# Designing an antibody Fv against a UPF0033 domain-containing protein

Target, a UPF0033 domain-containing protein: MTHHLQVLGYVCPFPVVEAEKAMANLAPGDELVIDFDCTQATESLPRWAMQHGYRVTAFEQTGDAQWRIRIQKAS

Starting Fv, numbered sequentially along each chain: VH: QVQLVQSGAEVKKPGASVKVSCKAFGYTFTYYVIHWVRQAPGQGLEWVGWIDPEDGKTRYAQKFQGRVTMTRDTSISTAYMELSRLRSDDTAVYYCARLRFIFGYRYDSWGQGTMVTVSS VL: DIQMTQSPSSVSASVGDRVTIACQASQYIDSFLNWYQQRPGKAPQLLIYKASTLQSGVPSRFSGSGSGTDFTLTINSLQPEDFATYYCQQNDNYPWTFGGGTKLEIK

Backbone model:
């Protein structure tokens, strides 16, 4: 199951805060797709995923200072 | 310019402990995770674990669990790896490496290595 | 643990040659595979990450390909500074593991 989280316009650390809330409600194997535009989140989101053992399955730039990261909740 | 500078070579007896330091320059130390990787003489590379300098969280490879401790001192931008109850097969060069996250995990900067020799 | 098998363990080649190095994972790792170069007496240096993305500052004669379990590093038009040992590394699952290395020697 894929959950989409839109956090365009959120300043750090709030993209990570919202990602934590969203991930808590997901089952193992589910994916969280995050759209964000805070430059610091390009490092802090995958770092957060690494700390929790989540798997980053995609990470792309989607526009001027705009990115998308796909994170799978580990089983 | 990003640089990781490690402490000097160590010679230890079996059963002792060693603490290797890794001082970071040219970037904000708390923004990136430090991994430790070792290489026995003439052998390949082996992951030991990581420390996140921001909050001090660690993860260790299972074979080192209970013998390795990773710490950091953010006031001097320095990470530490301590390995206890040393055995001859712990003889290796120990590297610290900075983990980069954006678009894929990778070690984009490595320390020069610290040779630890364990001999009776 | 994911075992990474490199072949060959060593290769002799001449300047200007094209060299390929293989790396195989014991289970599916998508493209979570990096290549490092280690010159004698030096720390490893990153060449390629995410199977095929060239690290900044690495010459374009290096390329990586593959996904799933089978990966290849290719060096086109070998230069004198390319004589080193090459390691693949998976970062899909902990513990992160390296291949046994491929030593590239001058013929």
């Amino acid at each position: 199951m894929t959950h989409h989280l839109q956090v365009l316009g959120y300043v750090c650390p709030f993209p990570v805060v919202e990602a934590e809330k969203a991930m808590a409600n997901l089952a193992p194997g589910d994916e969280l797709v995050i759209d964000f535009d805070c430059t610091q989140a390009t490092e802090s989101l995958p770092r957060w995923a690494m700390q929790h053992g989540y798997r980053v399955t995609a990470f792309e730039q989607t526009g001027d200072a705009q990115w998308r990261i796909r994170i799978q909740k580990a089983s | 310019q990003v640089q990781l500078v490690q402490s000097g070579a160590e010679v230890k007896k079996p059963g002792a402990s060693v603490k290797v330091s890794c001082k970071a320059f040219g970037y904000t130390f708390t923004y990136y995770v430090i991994h430790w990787v070792r290489q026995a003489p003439g052998q390949g590379l082996e992951w030991v674990g990581w420390i996140d300098p921001e909050d001090g969280k660690t993860r260790y490879a299972q074979k080192f669990q209970g013998r390795v401790t990773m710490t950091r001192d953010t006031s001097i931008s320095t990470a530490y790896m301590e390995l206890s109850r040393l055995r001859s097969d712990d003889t290796a060069v120990y590297y610290c490496a900075r983990l980069r996250f954006i678009f894929g995990y990778r070690y984009d900067s490595w320390g020069q290595g610290t040779m630890v020799t364990v001999s009776s | 643990d994911i075992q990474m098998t490199q072949s060959p363990s060593s290769v002799s080649a001449s300047v200007g040659d094209r060299v390929t190095i293989a790396c195989q994972a014991s289970q599916y790792i998508d493209s979570f595979l990096n290549w490092y170069q280690q010159r004698p007496g030096k720390a490893p240096q990153l060449l390629i990450y995410k199977a095929s993305t060239l690290q900044s500052g690495v010459p374009s004669r290096f390329s990586g390909s593959g996904s799933g379990t089978d990966f290849t590093l290719t060096i086109n038009s070998l230069q004198p500074e390319d004589f080193a040992t090459y390691y693949c590394q998976q970062n899909d699952n902990y513990p992160w593991t390296f291949g046994g290395g491929t030593k590239l020697e001058i013929k």

All structures and outcomes here are computed predictions, not laboratory measurements.

## Round 1

Is VH Thr30→Gln a predicted gain, loss, or wash?

A wash, so the starting design remains the reference, the best design so far. This CDR-H1 position hydrogen-bonds to target Arg47 through its backbone both before and after, which probably explains why the side chain matters little.

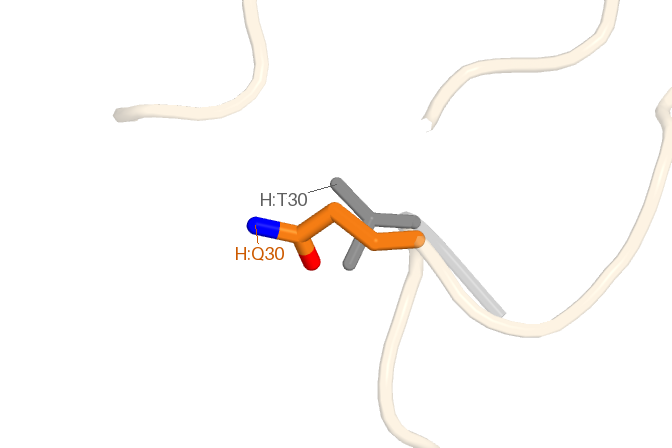
VH Thr30→Gln, with the old side chain gray and the new one orange; target residues, blue in close-ups, are too distant to appear here. Throughout, dashed lines are the polar contacts of just the one model drawn; the description keeps to bonds found in a majority of the models.

## Round 2

Plainly, is VH Arg100→Tyr + Phe101→Pro + Phe103→His expected to help or harm binding?

It harms predicted binding badly and is dropped. In the reference CDR-H3, Arg100 forms a salt bridge with target Glu43, the Phe101 backbone hydrogen-bonds to that glutamate, and Phe103 rests against target Phe59, Glu60 and Trp67. The variant cannot be placed reliably. Losing the positive charge, the backbone NH or the hydrophobic ring could each contribute.

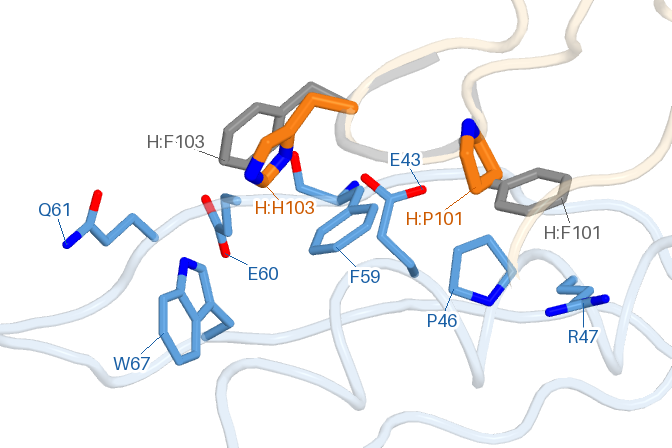
VH Phe101→Pro + Phe103→His, overlaid on the earlier pose near target Glu43, Pro46, Phe59 and Trp67.

## Round 3

Does modelled binding get worse or better with VH Tyr32→Asn?

Most likely neither, and the reference stands. The CDR-H1 tyrosine lies against target Glu43, whereas the smaller asparagine only grazes target Glu43 and Arg47. The ring's contact appears dispensable.

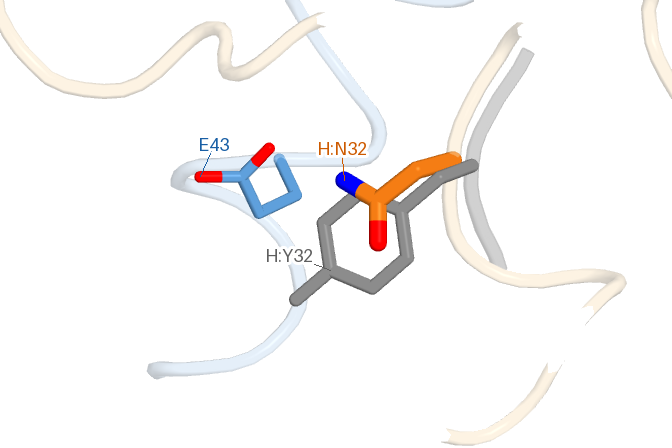
VH Tyr32→Asn beside target Glu43.

## Round 4

Does VH Trp50→Met + Ile102→Asn show enhanced predicted affinity over the reference?

No, diminished, and the pair is set aside. Trp50 in CDR-H2 covers target Met50 and Gln51, while Ile102 in CDR-H3 meets target Thr42, Glu43 and Phe59. The variant has no dependable pose, but removing a broad ring or making a hydrophobic contact polar could weaken this packing.

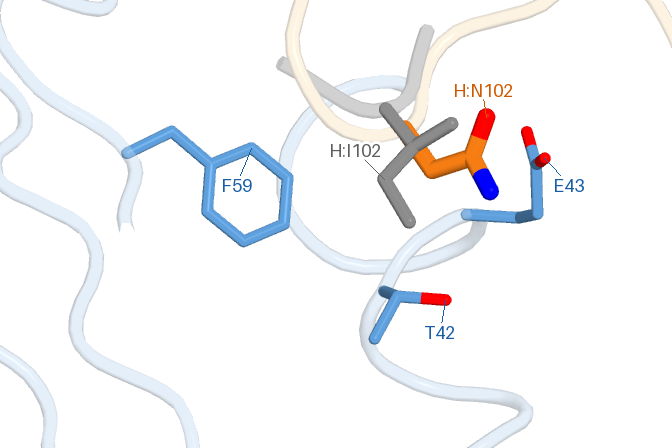
VH Ile102→Asn near target Thr42, Glu43 and Phe59.

## Round 5

A quick check on VH Tyr31→Trp + Ile102→Met + Tyr105→Phe: computed gain, loss, or wash?

A wash, and none is kept. VH Trp31 preserves the backbone hydrogen bond to target Arg47. VH Met102 still touches target Thr42, but trades packing against Glu43 and Phe59 for a backbone bond to Glu43. Lacking a hydroxyl, VH Phe105 loses the bond to the backbone of target Pro46, yet keeps its packing and reaches target Val56. VH Phe103 also leaves target Glu60. These changes may offset one another.

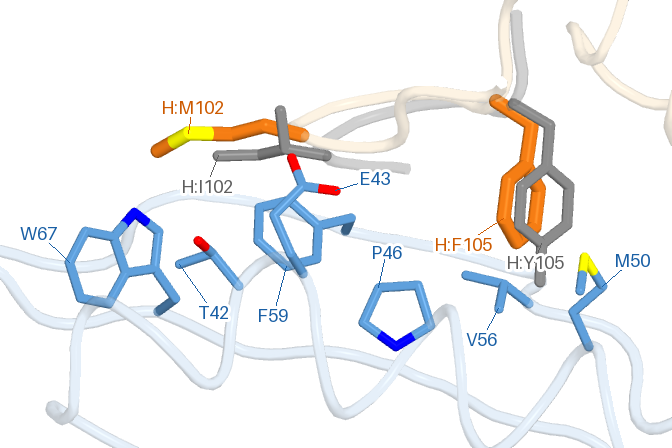
VH Ile102→Met + Tyr105→Phe near target Thr42, Glu43, Pro46, Met50 and Val56.

## Round 6

Does VH Tyr31→Trp alone help or harm predicted binding?

Neither, really, so tyrosine stays. The hydrogen bond to target Arg47 survives, as expected of a backbone interaction.

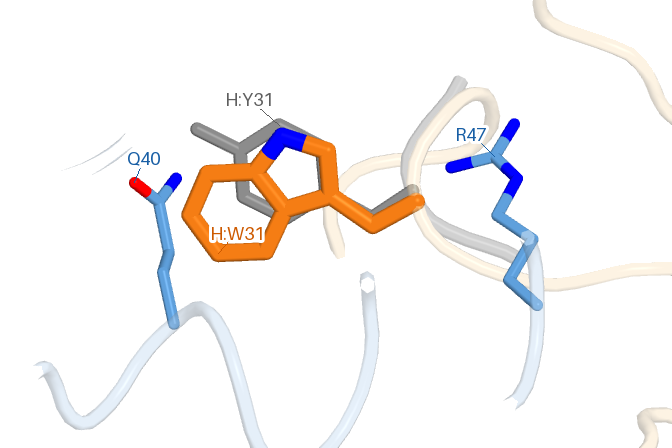
VH Tyr31→Trp near target Gln40 and Arg47.

## Round 7

Is binding expected to get worse or better with VL Tyr94→Phe?

Better, most likely, and this becomes the reference. The CDR-L3 tyrosine only brushes target Met50, whereas phenylalanine settles against it. Removing the polar hydroxyl plausibly lets the ring sit more snugly on this hydrophobic helix residue.

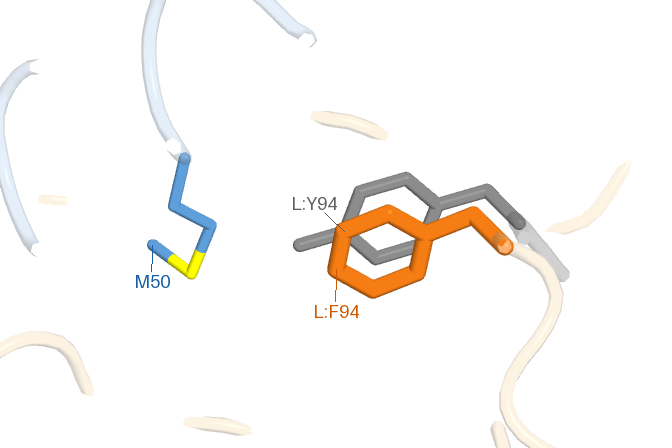
VL Tyr94→Phe beside target Met50.

## Round 8

Is computed affinity enhanced by VH Asp55→Gln + VH Phe101→Asn + VL Asp92→Asn?

Yes, enhanced, and all three carry forward. VH Asn101 gives up the ring's contacts with target Val56 and Phe59, but stays against target Pro46 and adds hydrogen bonds to the backbone and side chain of Glu43. VH Gln55 loses the bond to target Gln51, and VL Asn92 turns a salt bridge with target Arg55 into a hydrogen bond.

Elsewhere, VH Tyr31 gains a hydrogen bond to target Gln40, and VH Ile102 packs against target Glu43. The new polar network may outweigh the losses, though no substitution is tested alone.

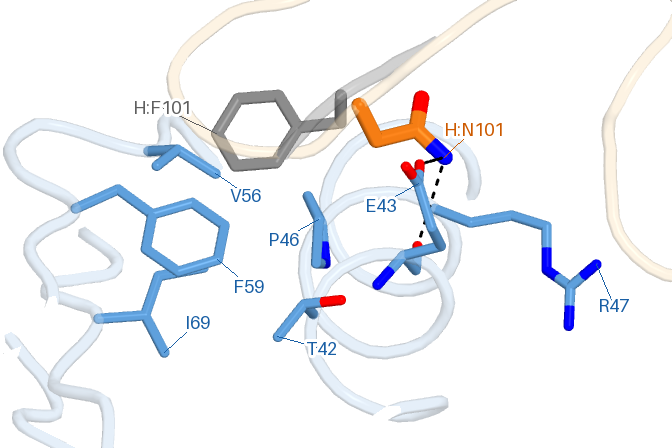
VH Phe101→Asn near target Glu43, Pro46, Val56 and Phe59.

## Round 9

What is the prediction for VH Asn101→Arg: gain, loss, or wash?

A large loss, so asparagine stays. Its hydrogen bonds to target Glu43 give way to a complex with no trustworthy arrangement. Although arginine complements glutamate in charge, it is probably too long for the niche beside target Pro46.

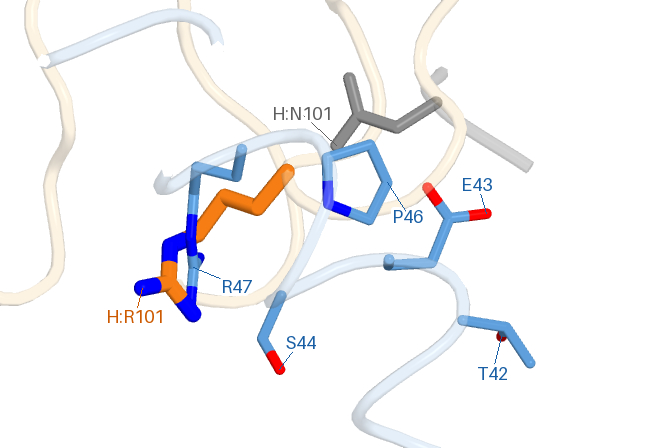
VH Asn101→Arg, overlaid on the earlier pose near target Glu43, Pro46 and Arg47.

## Round 10

Put plainly, does VH Tyr31→Trp + Arg100→Asn help or harm modelled binding?

It harms it severely and is discarded. No reliable pose emerges. Losing the salt bridge from VH Arg100 to target Glu43 is a likely cause, since VH Trp31 is tolerated in round 6. However, VH Tyr31 now bonds to target Gln40, so replacing it may also carry a cost.

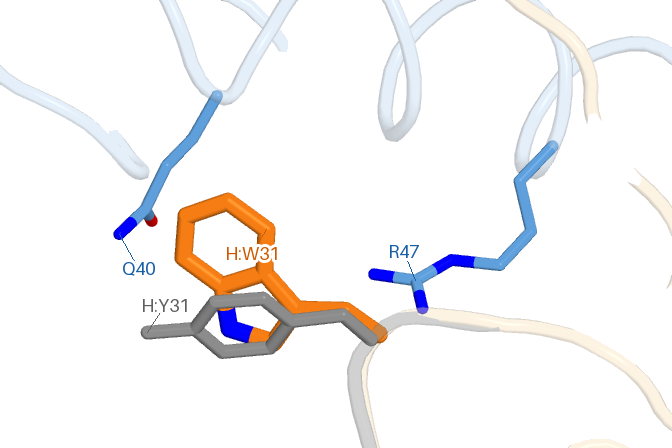
VH Tyr31→Trp, overlaid on the earlier pose near target Gln40 and Arg47.

## Round 11

Does predicted binding get worse or better with VH Trp50→Tyr + VL Asn92→Asp?

Far better, most likely, making this the reference. The smaller VH Tyr50 ring still covers target Met50 and Gln51. VL Asp92 restores the salt bridge to target Arg55, against which VL Phe32 now packs as well. Meanwhile, VH Val33 leaves target Met50, VH Tyr105 leaves target Val56, and VH Asn101 loses its bond to the side chain of target Glu43. The recovered charge pair is a plausible explanation, but the ring change may share the credit.

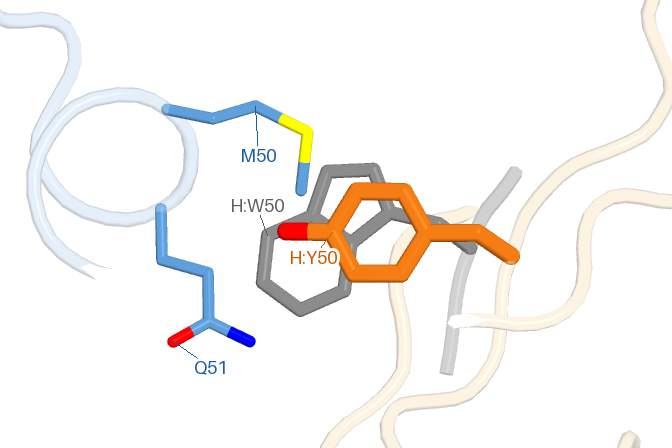
VH Trp50→Tyr beside target Met50 and Gln51.

## Round 12

Does VH Lys57→Ala + Asn101→Phe + Ile102→Phe enhance expected affinity?

No, it is greatly diminished, and the reference holds. VH Ala57 loses only a glancing contact with target Gln51. VH Phe101 reaches target Arg47 and Met50 but lacks asparagine's bond to the Glu43 backbone, while VH Phe102 shifts from target Phe59 to Trp67. VH Tyr105 also loses its bond to the backbone of target Met50, suggesting that the adjacent rings displace the loop.

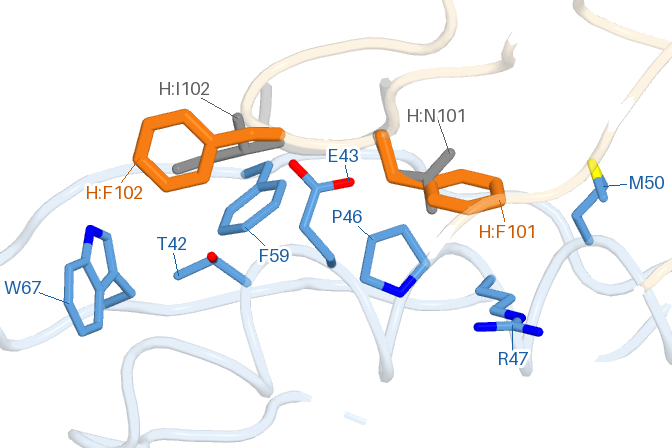
VH Asn101→Phe + Ile102→Phe near target Glu43, Pro46, Met50 and Trp67.

## Round 13

A quick check on VH Gln55→Asp + Asn101→Phe + Ile102→Phe: predicted gain, loss, or wash?

A large loss, and nothing is kept. Neither residue at VH 55 holds a steady target contact. Again, VH Phe101 forfeits a hydrogen bond to target Glu43, VH Phe102 misses target Phe59, and VH Tyr105 loses its bond to target Met50. The shared phenylalanine pair is the likely cause in both rounds.

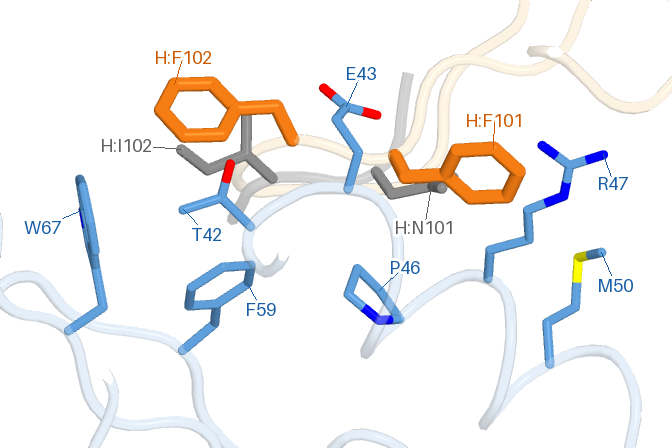
VH Asn101→Phe + Ile102→Phe near target Thr42, Glu43, Met50 and Phe59.

## Round 14

Is VH Asp52→Glu predicted to help or harm binding?

To harm it greatly, so aspartate stays. This CDR-H2 residue forms a salt bridge with target Arg47 and a hydrogen bond with target Gln51, while the variant cannot be positioned with confidence. The charge is unchanged, so the extra methylene probably pushes the carboxylate out of register.

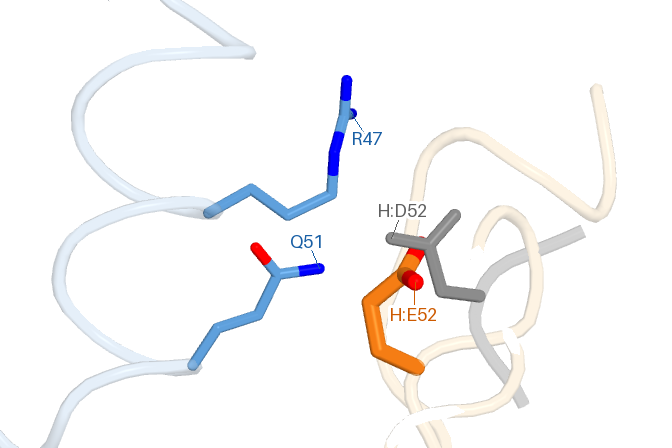
VH Asp52→Glu beside target Arg47 and Gln51.

## Round 15

With VH Val33→Ile + Leu99→Phe + Ile102→Leu, is computed binding worse or better?

Far worse, most likely, and the reference is unchanged. VH Ile33 keeps target Arg47 and adds Gln51, VH Phe99 still meets target Met50, and VH Leu102 loses only its packing against target Glu43. These modest contact changes do not explain so large a drop.

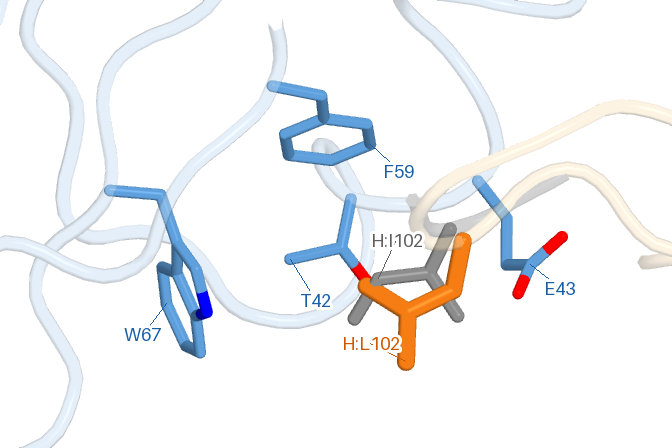
VH Ile102→Leu near target Thr42, Glu43, Phe59 and Trp67.

## Round 16

Does VH His35→Trp + Asn101→Val show enhanced modelled affinity over the reference?

No, sharply diminished, and both are dropped. VH His35 only skims target Met50 and may leave little room for tryptophan. Valine's side chain cannot replace the hydrogen bond from VH Asn101 to target Glu43. With no credible pose, either explanation remains possible.

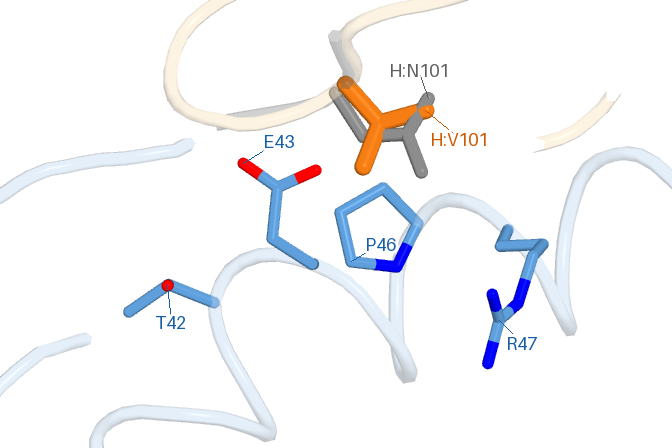
VH Asn101→Val near target Thr42, Glu43, Pro46 and Arg47.

## Round 17

Is VH Asn101→Arg + Tyr105→Phe an expected gain, loss, or wash?

A large loss, so the reference stands. The variant's placement is uncertain. It lacks both the asparagine that bonds to target Glu43 and the hydroxyl that bonds to the backbone of target Pro46 and Met50. Arginine probably dominates, given its effect alone in round 9.

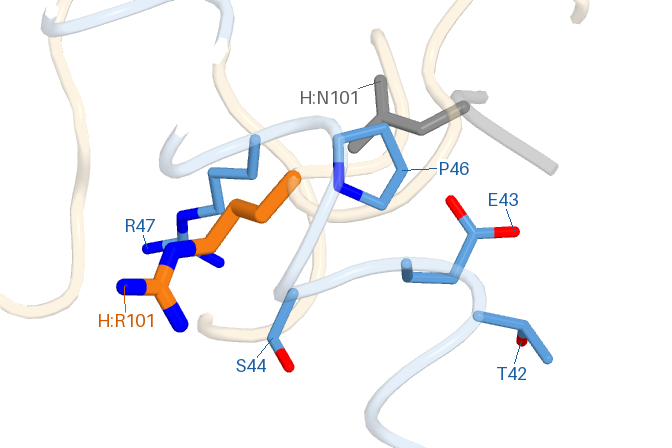
VH Asn101→Arg, overlaid on the earlier pose near target Glu43, Pro46 and Arg47.

## Which design comes out best?

The round 11 design is predicted to bind far better than the start. It carries VH Trp50→Tyr + VH Asp55→Gln + VH Phe101→Asn + VL Tyr94→Phe, with VL Asp92 restored.

Final sequence: VH: QVQLVQSGAEVKKPGASVKVSCKAFGYTFTYYVIHWVRQAPGQGLEWVGYIDPEQGKTRYAQKFQGRVTMTRDTSISTAYMELSRLRSDDTAVYYCARLRNIFGYRYDSWGQGTMVTVSS VL: DIQMTQSPSSVSASVGDRVTIACQASQYIDSFLNWYQQRPGKAPQLLIYKASTLQSGVPSRFSGSGSGTDFTLTINSLQPEDFATYYCQQNDNFPWTFGGGTKLEIK

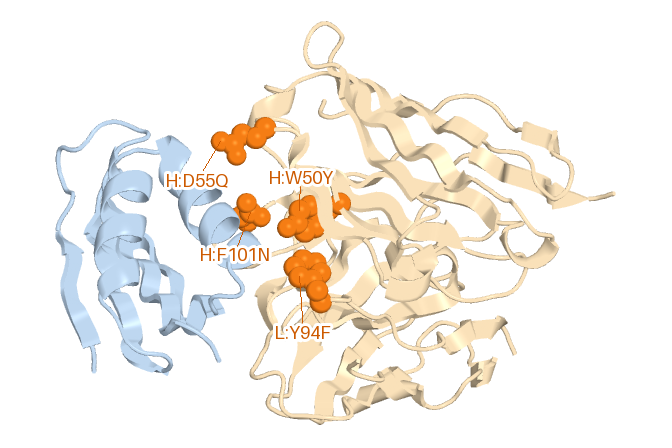
The final complex, with the target pale blue, the binder pale orange and side chains that differ from the start as orange spheres.

## What does this target want from a binder?

The predictions favor matched charges: VH Arg100 opposite target Glu43, VH Asp52 and Glu54 opposite target Arg47, and VL Asp92 opposite target Arg55. Around target Met50, they favor hydrophobic and aromatic side chains, supplied by VH Tyr50, Leu99 and Tyr105 and by VL Phe94 and Trp96.

In CDR-H3, they favor a compact, polar Asn101 against the target helix, followed by hydrophobic Ile102 and Phe103 reaching target Phe59 on a strand. VH 30 and 32 appear tolerant, as does VH 31 in the starting design.

They argue against lengthening VH Asp52, placing arginine at VH 101, or pairing phenylalanines at VH 101 and 102. Removing the charge at VH 100 or adding bulk at VH 33, 35 and 99 also looks risky, though that evidence comes only from combined substitutions.